# A helical minibinder for the RCK domain of a TrkA homolog

The site on the RCK N-terminal domain of the Archaeoglobus fulgidus Trk system potassium uptake protein TrkA homolog posed a problem of mixed chemistry. Aliphatic side chains from helices and strands lay close to charged ones, and a 65-residue, two-helix binder had to accommodate both. All structures here were computer models, and the effects on binding were predicted from them rather than measured.

Target sequence: TRRVTIFGAGTIGSYTAKILAKGMTSVKLIESSMERCEALSGELEGVRIVCGDATDIEFLIEEEIGKSDAVLAATESDEKNLLISLLSKNLGARIAIAKVEKREYVKLFEAVGVDVAL

Starting binder: DELEEKVEKILAGLLATLLVLYFRYREVEERGEATEEEEEEIEELEREAEEGYEEYLEAREEELA

Modelled complex:
Amino acid sequence: TRRVTIFGAGTIGSYTAKILAKGMTSVKLIESSMERCEALSGELEGVRIVCGDATDIEFLIEEEIGKSDAVLAATESDEKNLLISLLSKNLGARIAIAKVEKREYVKLFEAVGVDVAL
Amino acid sequence: DELEEKVEKILAGLLATLLVLYFRYREVEERGEATEEEEEEIEELEREAEEGYEEYLEAREEELA
Repeated sequence: TRRVTIFGAGTIGSYTAKILAKGMTSVKLIESSMERCEALSGELEGVRIVCGDATDIEFLIEEEIGKSDAVLAATESDEKNLLISLLSKNLGARIAIAKVEKREYVKLFEAVGVDVAL
Repeated sequence: DELEEKVEKILAGLLATLLVLYFRYREVEERGEATEEEEEEIEELEREAEEGYEEYLEAREEELA
């Protein structure tokens, strides 16, 4: 079973998680807002929701992010998405996909090691 | 707002397709070969991803207009 970890439980993250959970994918959705985590509790079948700080390396190690087959960084912050992607790859995640709002950043993200920036 | 949500849902669908496509490519690489059924599935996913990307671009243009 392939492991996908998605960071950010906004529309993009939660919808992507919902779609993937219908298949043969193990989906973990990480959100830093306690309020958002509580609101989503029990709403996403087949998705494990974890509340935590994606920029905290000890948290990432504890959650075994480095064993992810893919990481999707889909928070509202381009800078945070870059950091999450690079930290996850450094810990061993096989590919990292990042959402990028500022289109001029797409090639920069890819140049520094993000596998796909959209 | 309604346009923003539309764009986000289209992007979510595209991202899911790309992830499944990546996993299929990897499964083939691990075995060194693709079955006929896997080749057909990969081609379908590739078409879906291309269509999804075009849909994303169109929806984004509408949002910015």

Each step mutated the baseline, meaning the best design so far, and was compared with it.

## The contact face of helix 1

The first step, A16H/F23R/R26K, ranked far lower than the start. In the binder's first helix, Ala16 had rested against target Ile19 and Leu20, Phe23 against Arg2, Val4, Asp69 and Ala70, and Arg26 against Arg94. The mutant could not be placed reliably. Crowding at position 16 or a new charge at 23 may have been responsible, but neither was tested alone.

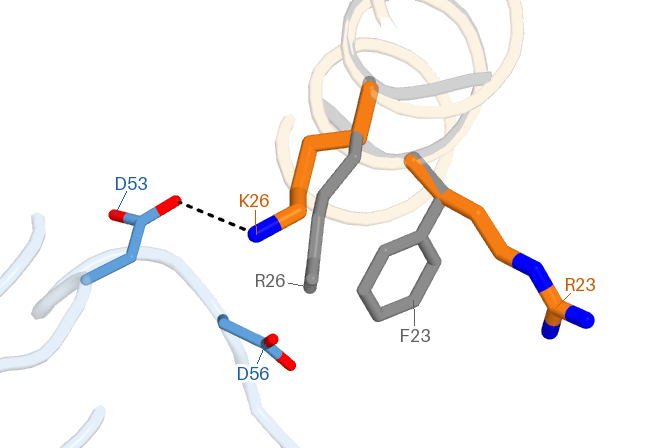
R26K and F23R are shown near target Asp53 and Asp56, with the old binder overlaid on the new pose (old side chains gray, new ones orange, target residues blue). Only one of the repeated predictions is pictured each time, with dashes for its possible hydrogen bonds; a bond that most other predictions lack is treated as absent in the text.

E8Y made the modelled interaction far weaker. Binder Glu8 had lain against target Thr11 and Ile12 and hydrogen-bonded to the threonine. Tyrosine kept both neighbours but lost the bond, and contacts shifted along the helix, suggesting that the bulky ring removed a polar anchor and disturbed the fit.

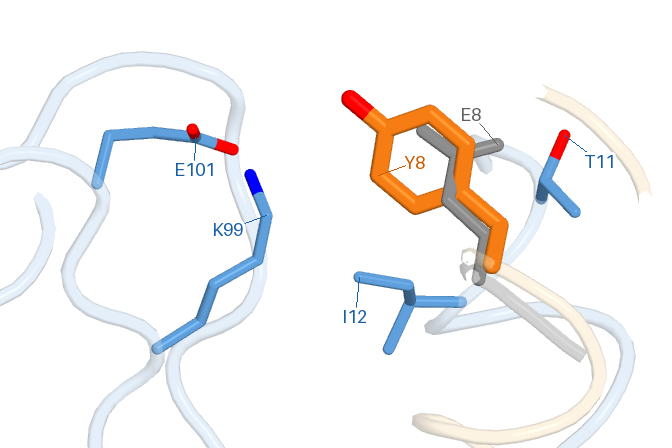
E8Y is shown with target Thr11, Ile12, Lys99 and Glu101.

With L19V/Y22M/F23E, the design ranked lower. Binder Val19 and Met22 kept their predecessors' partners and added target Val4 and Val116, respectively. At position 23, glutamate retained only target Arg2. Losing the ring's broad contact and putting an acid near target Asp69 were plausible costs, although the three effects could not be separated.

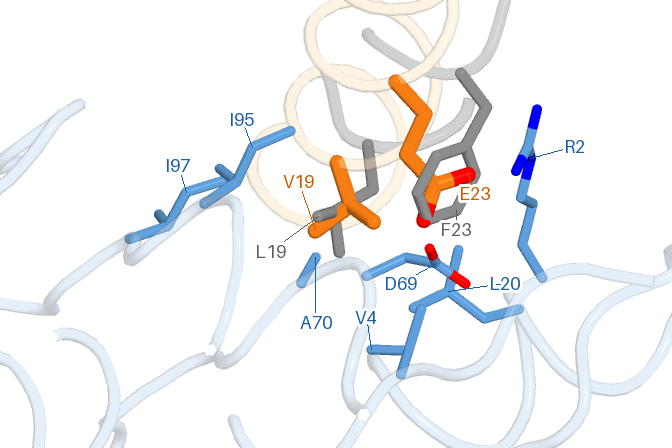
F23E and L19V appear among target Arg2, Val4, Leu20, Asp69, Ala70 and Ile97.

A12Y/R60S ranked far lower. Binder Ala12 had nestled among target Ile12, Tyr15 and Thr16, while Arg60, on helix 2, had touched target Arg103 and hydrogen-bonded to the backbone of Glu101. No dependable binding arrangement emerged for the mutant. Tyrosine may have been too large for the alanine's niche, though removing the arginine could also have mattered.

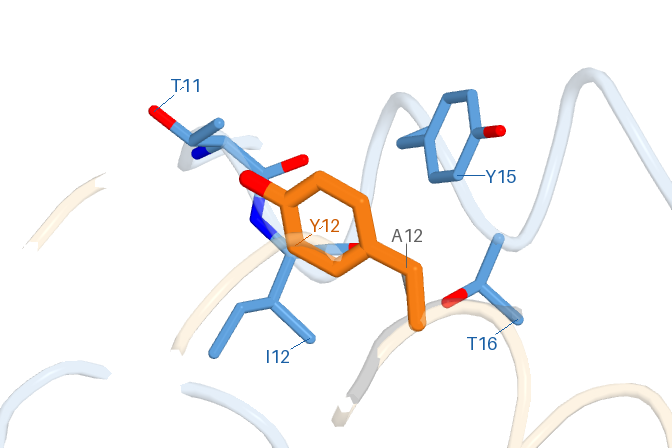
A12Y is shown beside target Thr11, Ile12, Tyr15 and Thr16.

## The charged rim and the binder's periphery

The modelled interaction became far stronger with E5V/R26M, which became the baseline. Binder position 5 had no persistent target contact before or after. Arg26 had held its positive charge close to target Arg94, whereas the neutral, flexible methionine lay against Arg2, Asp69, Arg94 and Ile95. Replacing repulsion with packing was the likeliest explanation, although that mutation was not isolated. Binder Leu14 and Leu18 also gained contact with target Leu118, and Leu11 with target Lys99.

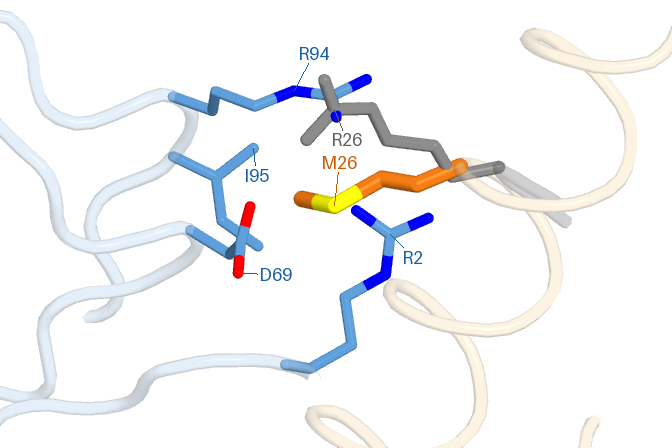
R26M is shown with target Arg2, Asp69, Arg94 and Ile95.

D1N left the ranking essentially unchanged and was not kept. Neither aspartate nor asparagine at the binder's N terminus engaged the target steadily, so that charge appeared to matter little.

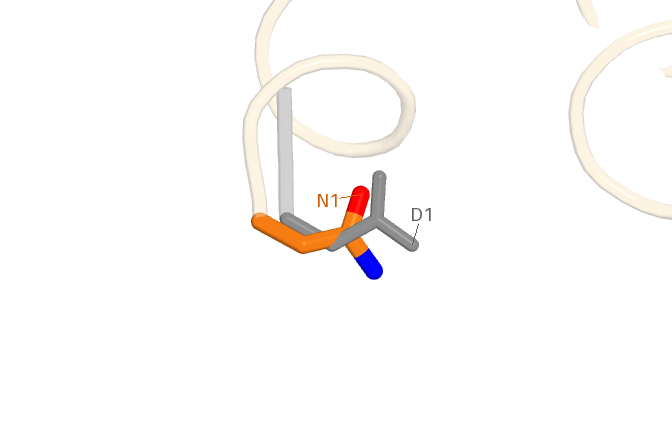
D1N is shown with no target residue near enough to draw.

Y22A/E48L also ranked about level, and the baseline stayed. Binder Tyr22 had covered target Ile95 and Val116, while alanine only grazed Ile95. Position 48, on helix 2, had no lasting contact in either form. The aromatic ring therefore seemed dispensable in this combination.

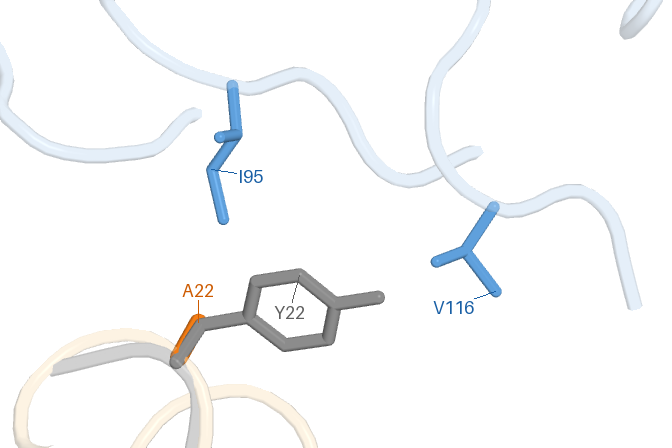
Y22A appears beside target Ile95 and Val116.

## The nonpolar centre and its borders

L15I weakened the modelled interaction. Binder Leu15, midway along helix 1, had met target Leu72 and Leu118. Isoleucine kept both and added Thr16, but other binder residues lost contacts with target Lys99, Leu118 and Val4, and binder Glu4 came near the like-charged target Glu101. Branching next to the backbone may have altered how the helix sat.

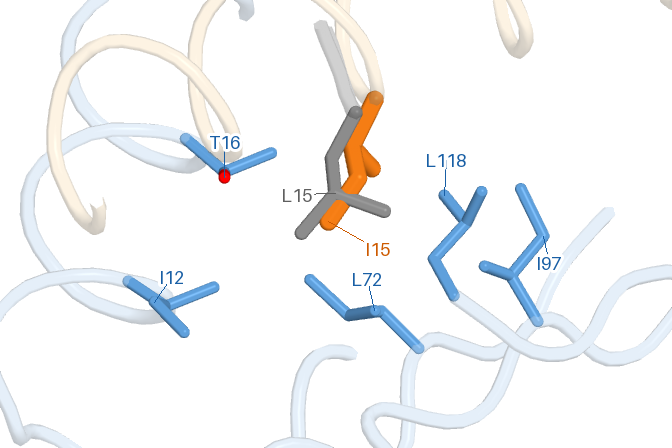
L15I is shown among target Ile12, Thr16, Leu72, Ile97 and Leu118.

M26L/L57M ranked slightly lower. Leucine at binder position 26 still reached target Arg2 and Arg94, but no longer Asp69 or Ile95, and position 57 made no stable contact either way. Methionine's longer, unbranched chain probably followed this uneven rim better.

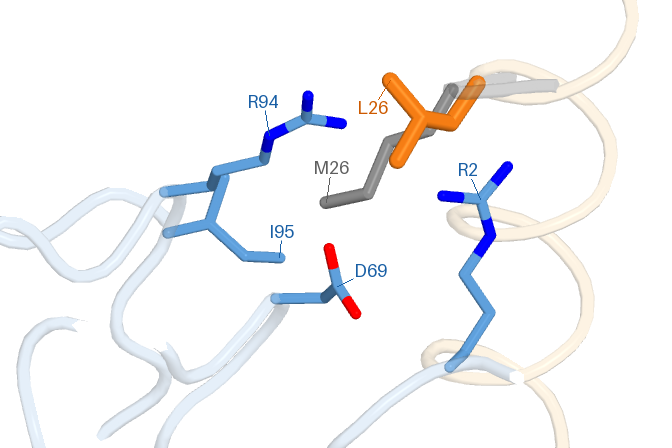
M26L appears with target Arg2, Asp69, Arg94 and Ile95.

L15I/F23E gave a far weaker modelled interaction. Binder Ile15 retained target Leu72 and Leu118. Glu23, however, gave up the phenylalanine's place among target Arg2, Thr25, Asp69 and Ala70 and hydrogen-bonded to the terminal Thr1. The drop exceeded that for L15I alone, implying that the new hydrogen bonds were a poor exchange for aromatic packing.

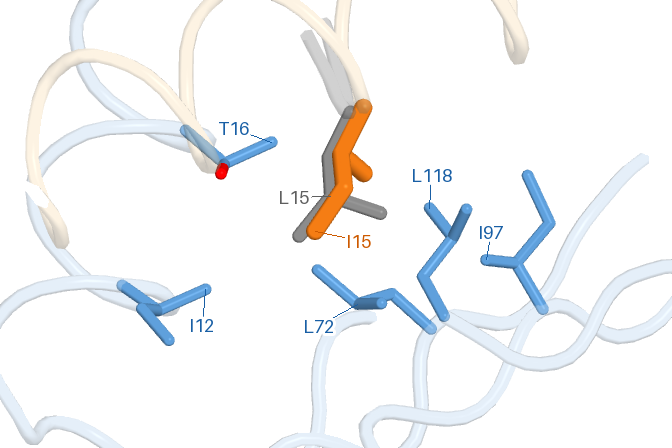
The L15I mutation of this pair is shown with target Ile12, Thr16, Leu72, Ile97 and Leu118.

Y22F/L57E made no appreciable difference to the ranking and was set aside. Binder Phe22 kept target Ile95 and Val116 and added Ile97, so the tyrosine hydroxyl seemed unnecessary. On helix 2, Glu57 formed a salt bridge with target Arg103 while Arg60 lost its bond to the target backbone, changes that may have offset each other.

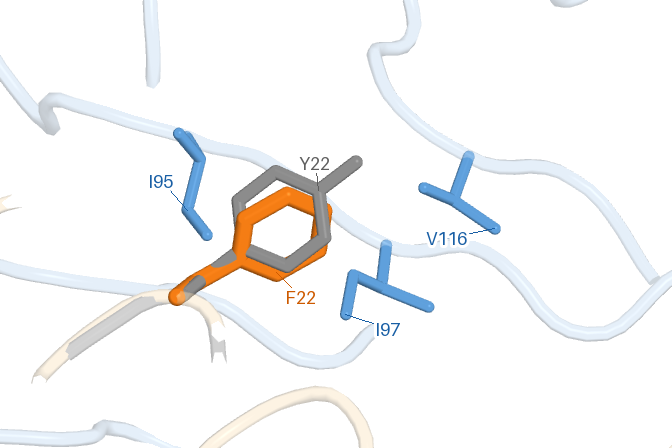
Y22F is shown against target Ile95, Ile97 and Val116.

The step G13Q/E30Q/Y56M ranked lower. Binder Gln13 made fuller contact with target Ile19, and Met56 lost the tyrosine's faint contact with target Arg103 and Leu118. Neutralising binder Glu30 removed its salt bridges to target Arg2 and Arg94, and the bridge from binder Glu29 to Arg94 disappeared too. Lost charge pairing at the rim was the most plausible cause.

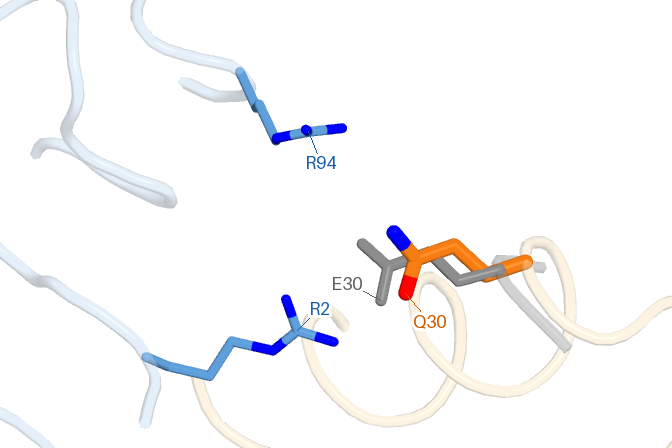
E30Q appears with target Arg2 and Arg94.

L15I/E27A/E58R ranked about even with the baseline and was not adopted. Binder position 15 kept target Leu72 and Leu118, position 27 still only brushed target Arg2, and position 58 had no regular partner. The contacts did not explain why the cost of L15I alone vanished here.

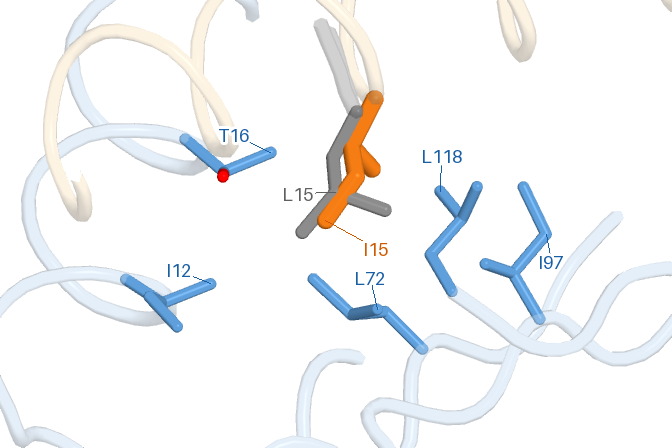
L15I from this combination is shown near target Ile12, Thr16, Leu72, Ile97 and Leu118.

E27S made the modelled interaction slightly stronger and was carried forward. Binder Glu27 had only skimmed target Arg2, whereas serine hydrogen-bonded to it. A short, well-placed hydroxyl apparently offered more than an opposite charge that was poorly engaged.

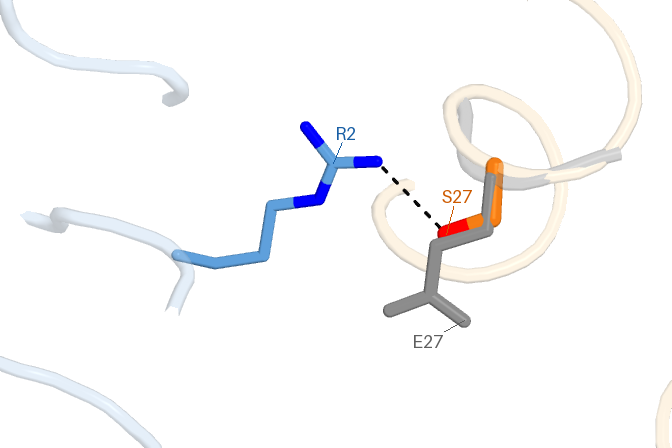
E27S is shown beside target Arg2.

## The flanks and floor of the site

K9F/L11I/L57Q ranked far lower. Binder Phe9 touched target Thr11 and Tyr15 but could not reproduce the lysine's hydrogen bond to that tyrosine. Binder Ile11 kept target Ile12 while losing Lys99 and Leu118, and Gln57 lost a marginal contact with target Arg103. Binder Leu14 and Leu18 also came away from Leu118, so uncovering that nonpolar target residue may have contributed.

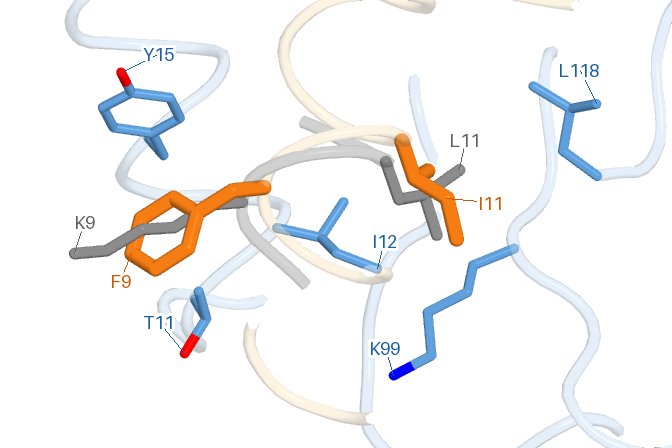
L11I and K9F appear with target Thr11, Ile12, Tyr15, Lys99 and Leu118.

G13R/L18I/Y56W ranked slightly higher and became the baseline. Binder Arg13 lay against target Ile19, which glycine had hardly reached, and Trp56 extended from helix 2 to target Leu118. Binder Ile18 made only glancing contact with target Ile97 and Leu118. The added packing may have outweighed that loosening and the loss of hydrogen bonds from binder Lys9 and Arg60, but no single mutation could be credited.

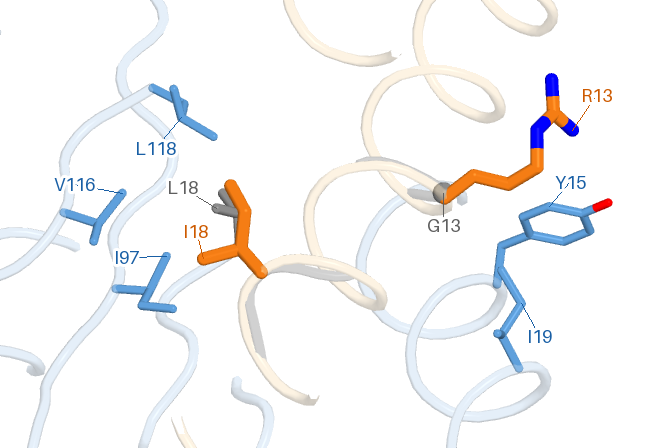
L18I and G13R are shown with target Tyr15, Ile19, Ile97, Val116 and Leu118.

After L11M, the modelled interaction was about as strong as before, and leucine was retained. Binder Met11 preserved the contacts with target Ile12 and Leu118 and added Lys99. Either nonpolar chain seemed long enough to span this patch.

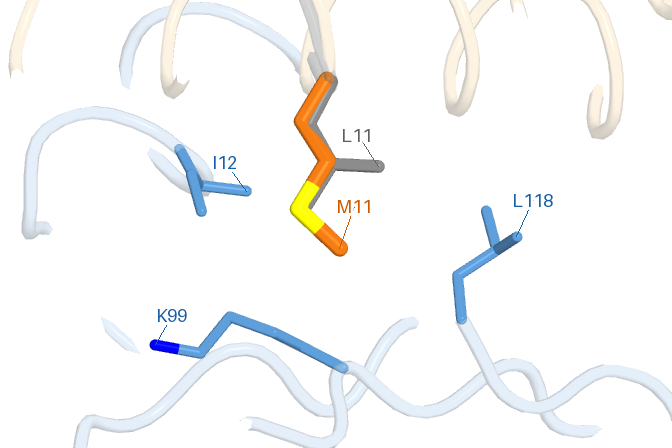
L11M appears among target Ile12, Lys99 and Leu118.

L15Y ranked much the same and was not kept. The binder's new tyrosine met target Ile12, Leu72, Ile97 and Lys99 and hydrogen-bonded to the backbone of Leu118. Meanwhile, binder Leu11 and Tyr53 lost their contacts with Leu118. There was apparently room for a ring, with gains and losses roughly balanced.

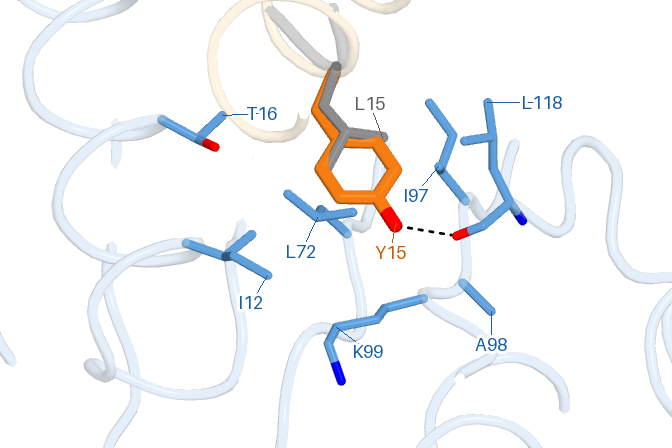
L15Y is shown with target Ile12, Leu72, Ile97, Lys99 and Leu118.

L19V left the ranking about where it was, so the baseline stood. Binder Leu19 had reached target Val4, Leu20 and Ile97, while the shorter valine met only Leu20. Closer packing of binder Ile18 against target Val116 and Leu118 may have compensated.

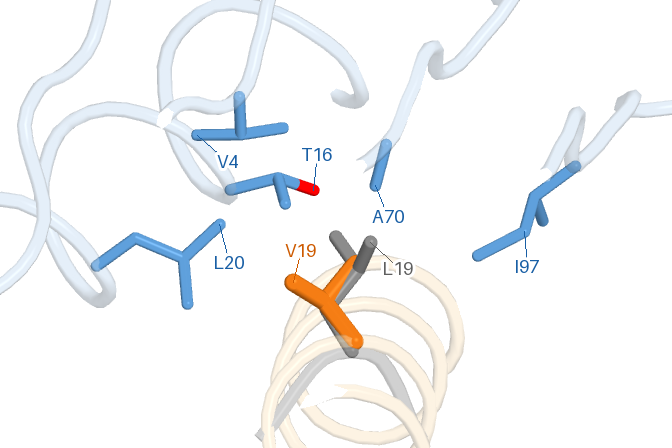
L19V appears with target Val4, Thr16, Leu20, Ala70 and Ile97.

## The whole interface

The best design overall carried E5V/G13R/L18I/R26M/E27S/Y56W. It ranked far higher than the start, and its interface was predicted with confidence.

Final binder: DELEVKVEKILARLLATILVLYFRYMSVEERGEATEEEEEEIEELEREAEEGYEEWLEAREEELA

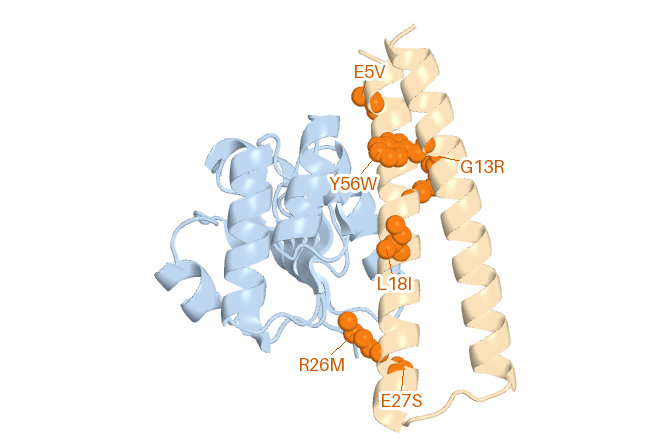
The final complex is shown with the target pale blue, the binder pale orange and the side chains that differ from the start as orange spheres.

The predictions favored a largely nonpolar face on helix 1, with small Ala12 and Ala16 against the target's helix and Leu11, Leu15 and Leu19 covering target Ile12, Leu20, Leu72, Ile97 and Leu118. Methionine at 11, tyrosine at 15 and valine at 19 were each tolerated, and position 22 was permissive. Binder Glu8 supplied a hydrogen bond to target Thr11, while Arg13 and Trp56 extended the packing along the flanks.

At the rim around target Arg2 and Arg94, the models preferred a binder with aromatic Phe23, neutral and flexible Met26, a small hydrogen-bonding residue at 27, and acids at 29 and 30. They disfavored tyrosine at 8 and, in most settings, isoleucine at 15. Evidence from combined mutations also argued against bulky residues at 12 or 16, a charge at 23, a positive charge at 26 and loss of the acid at 30.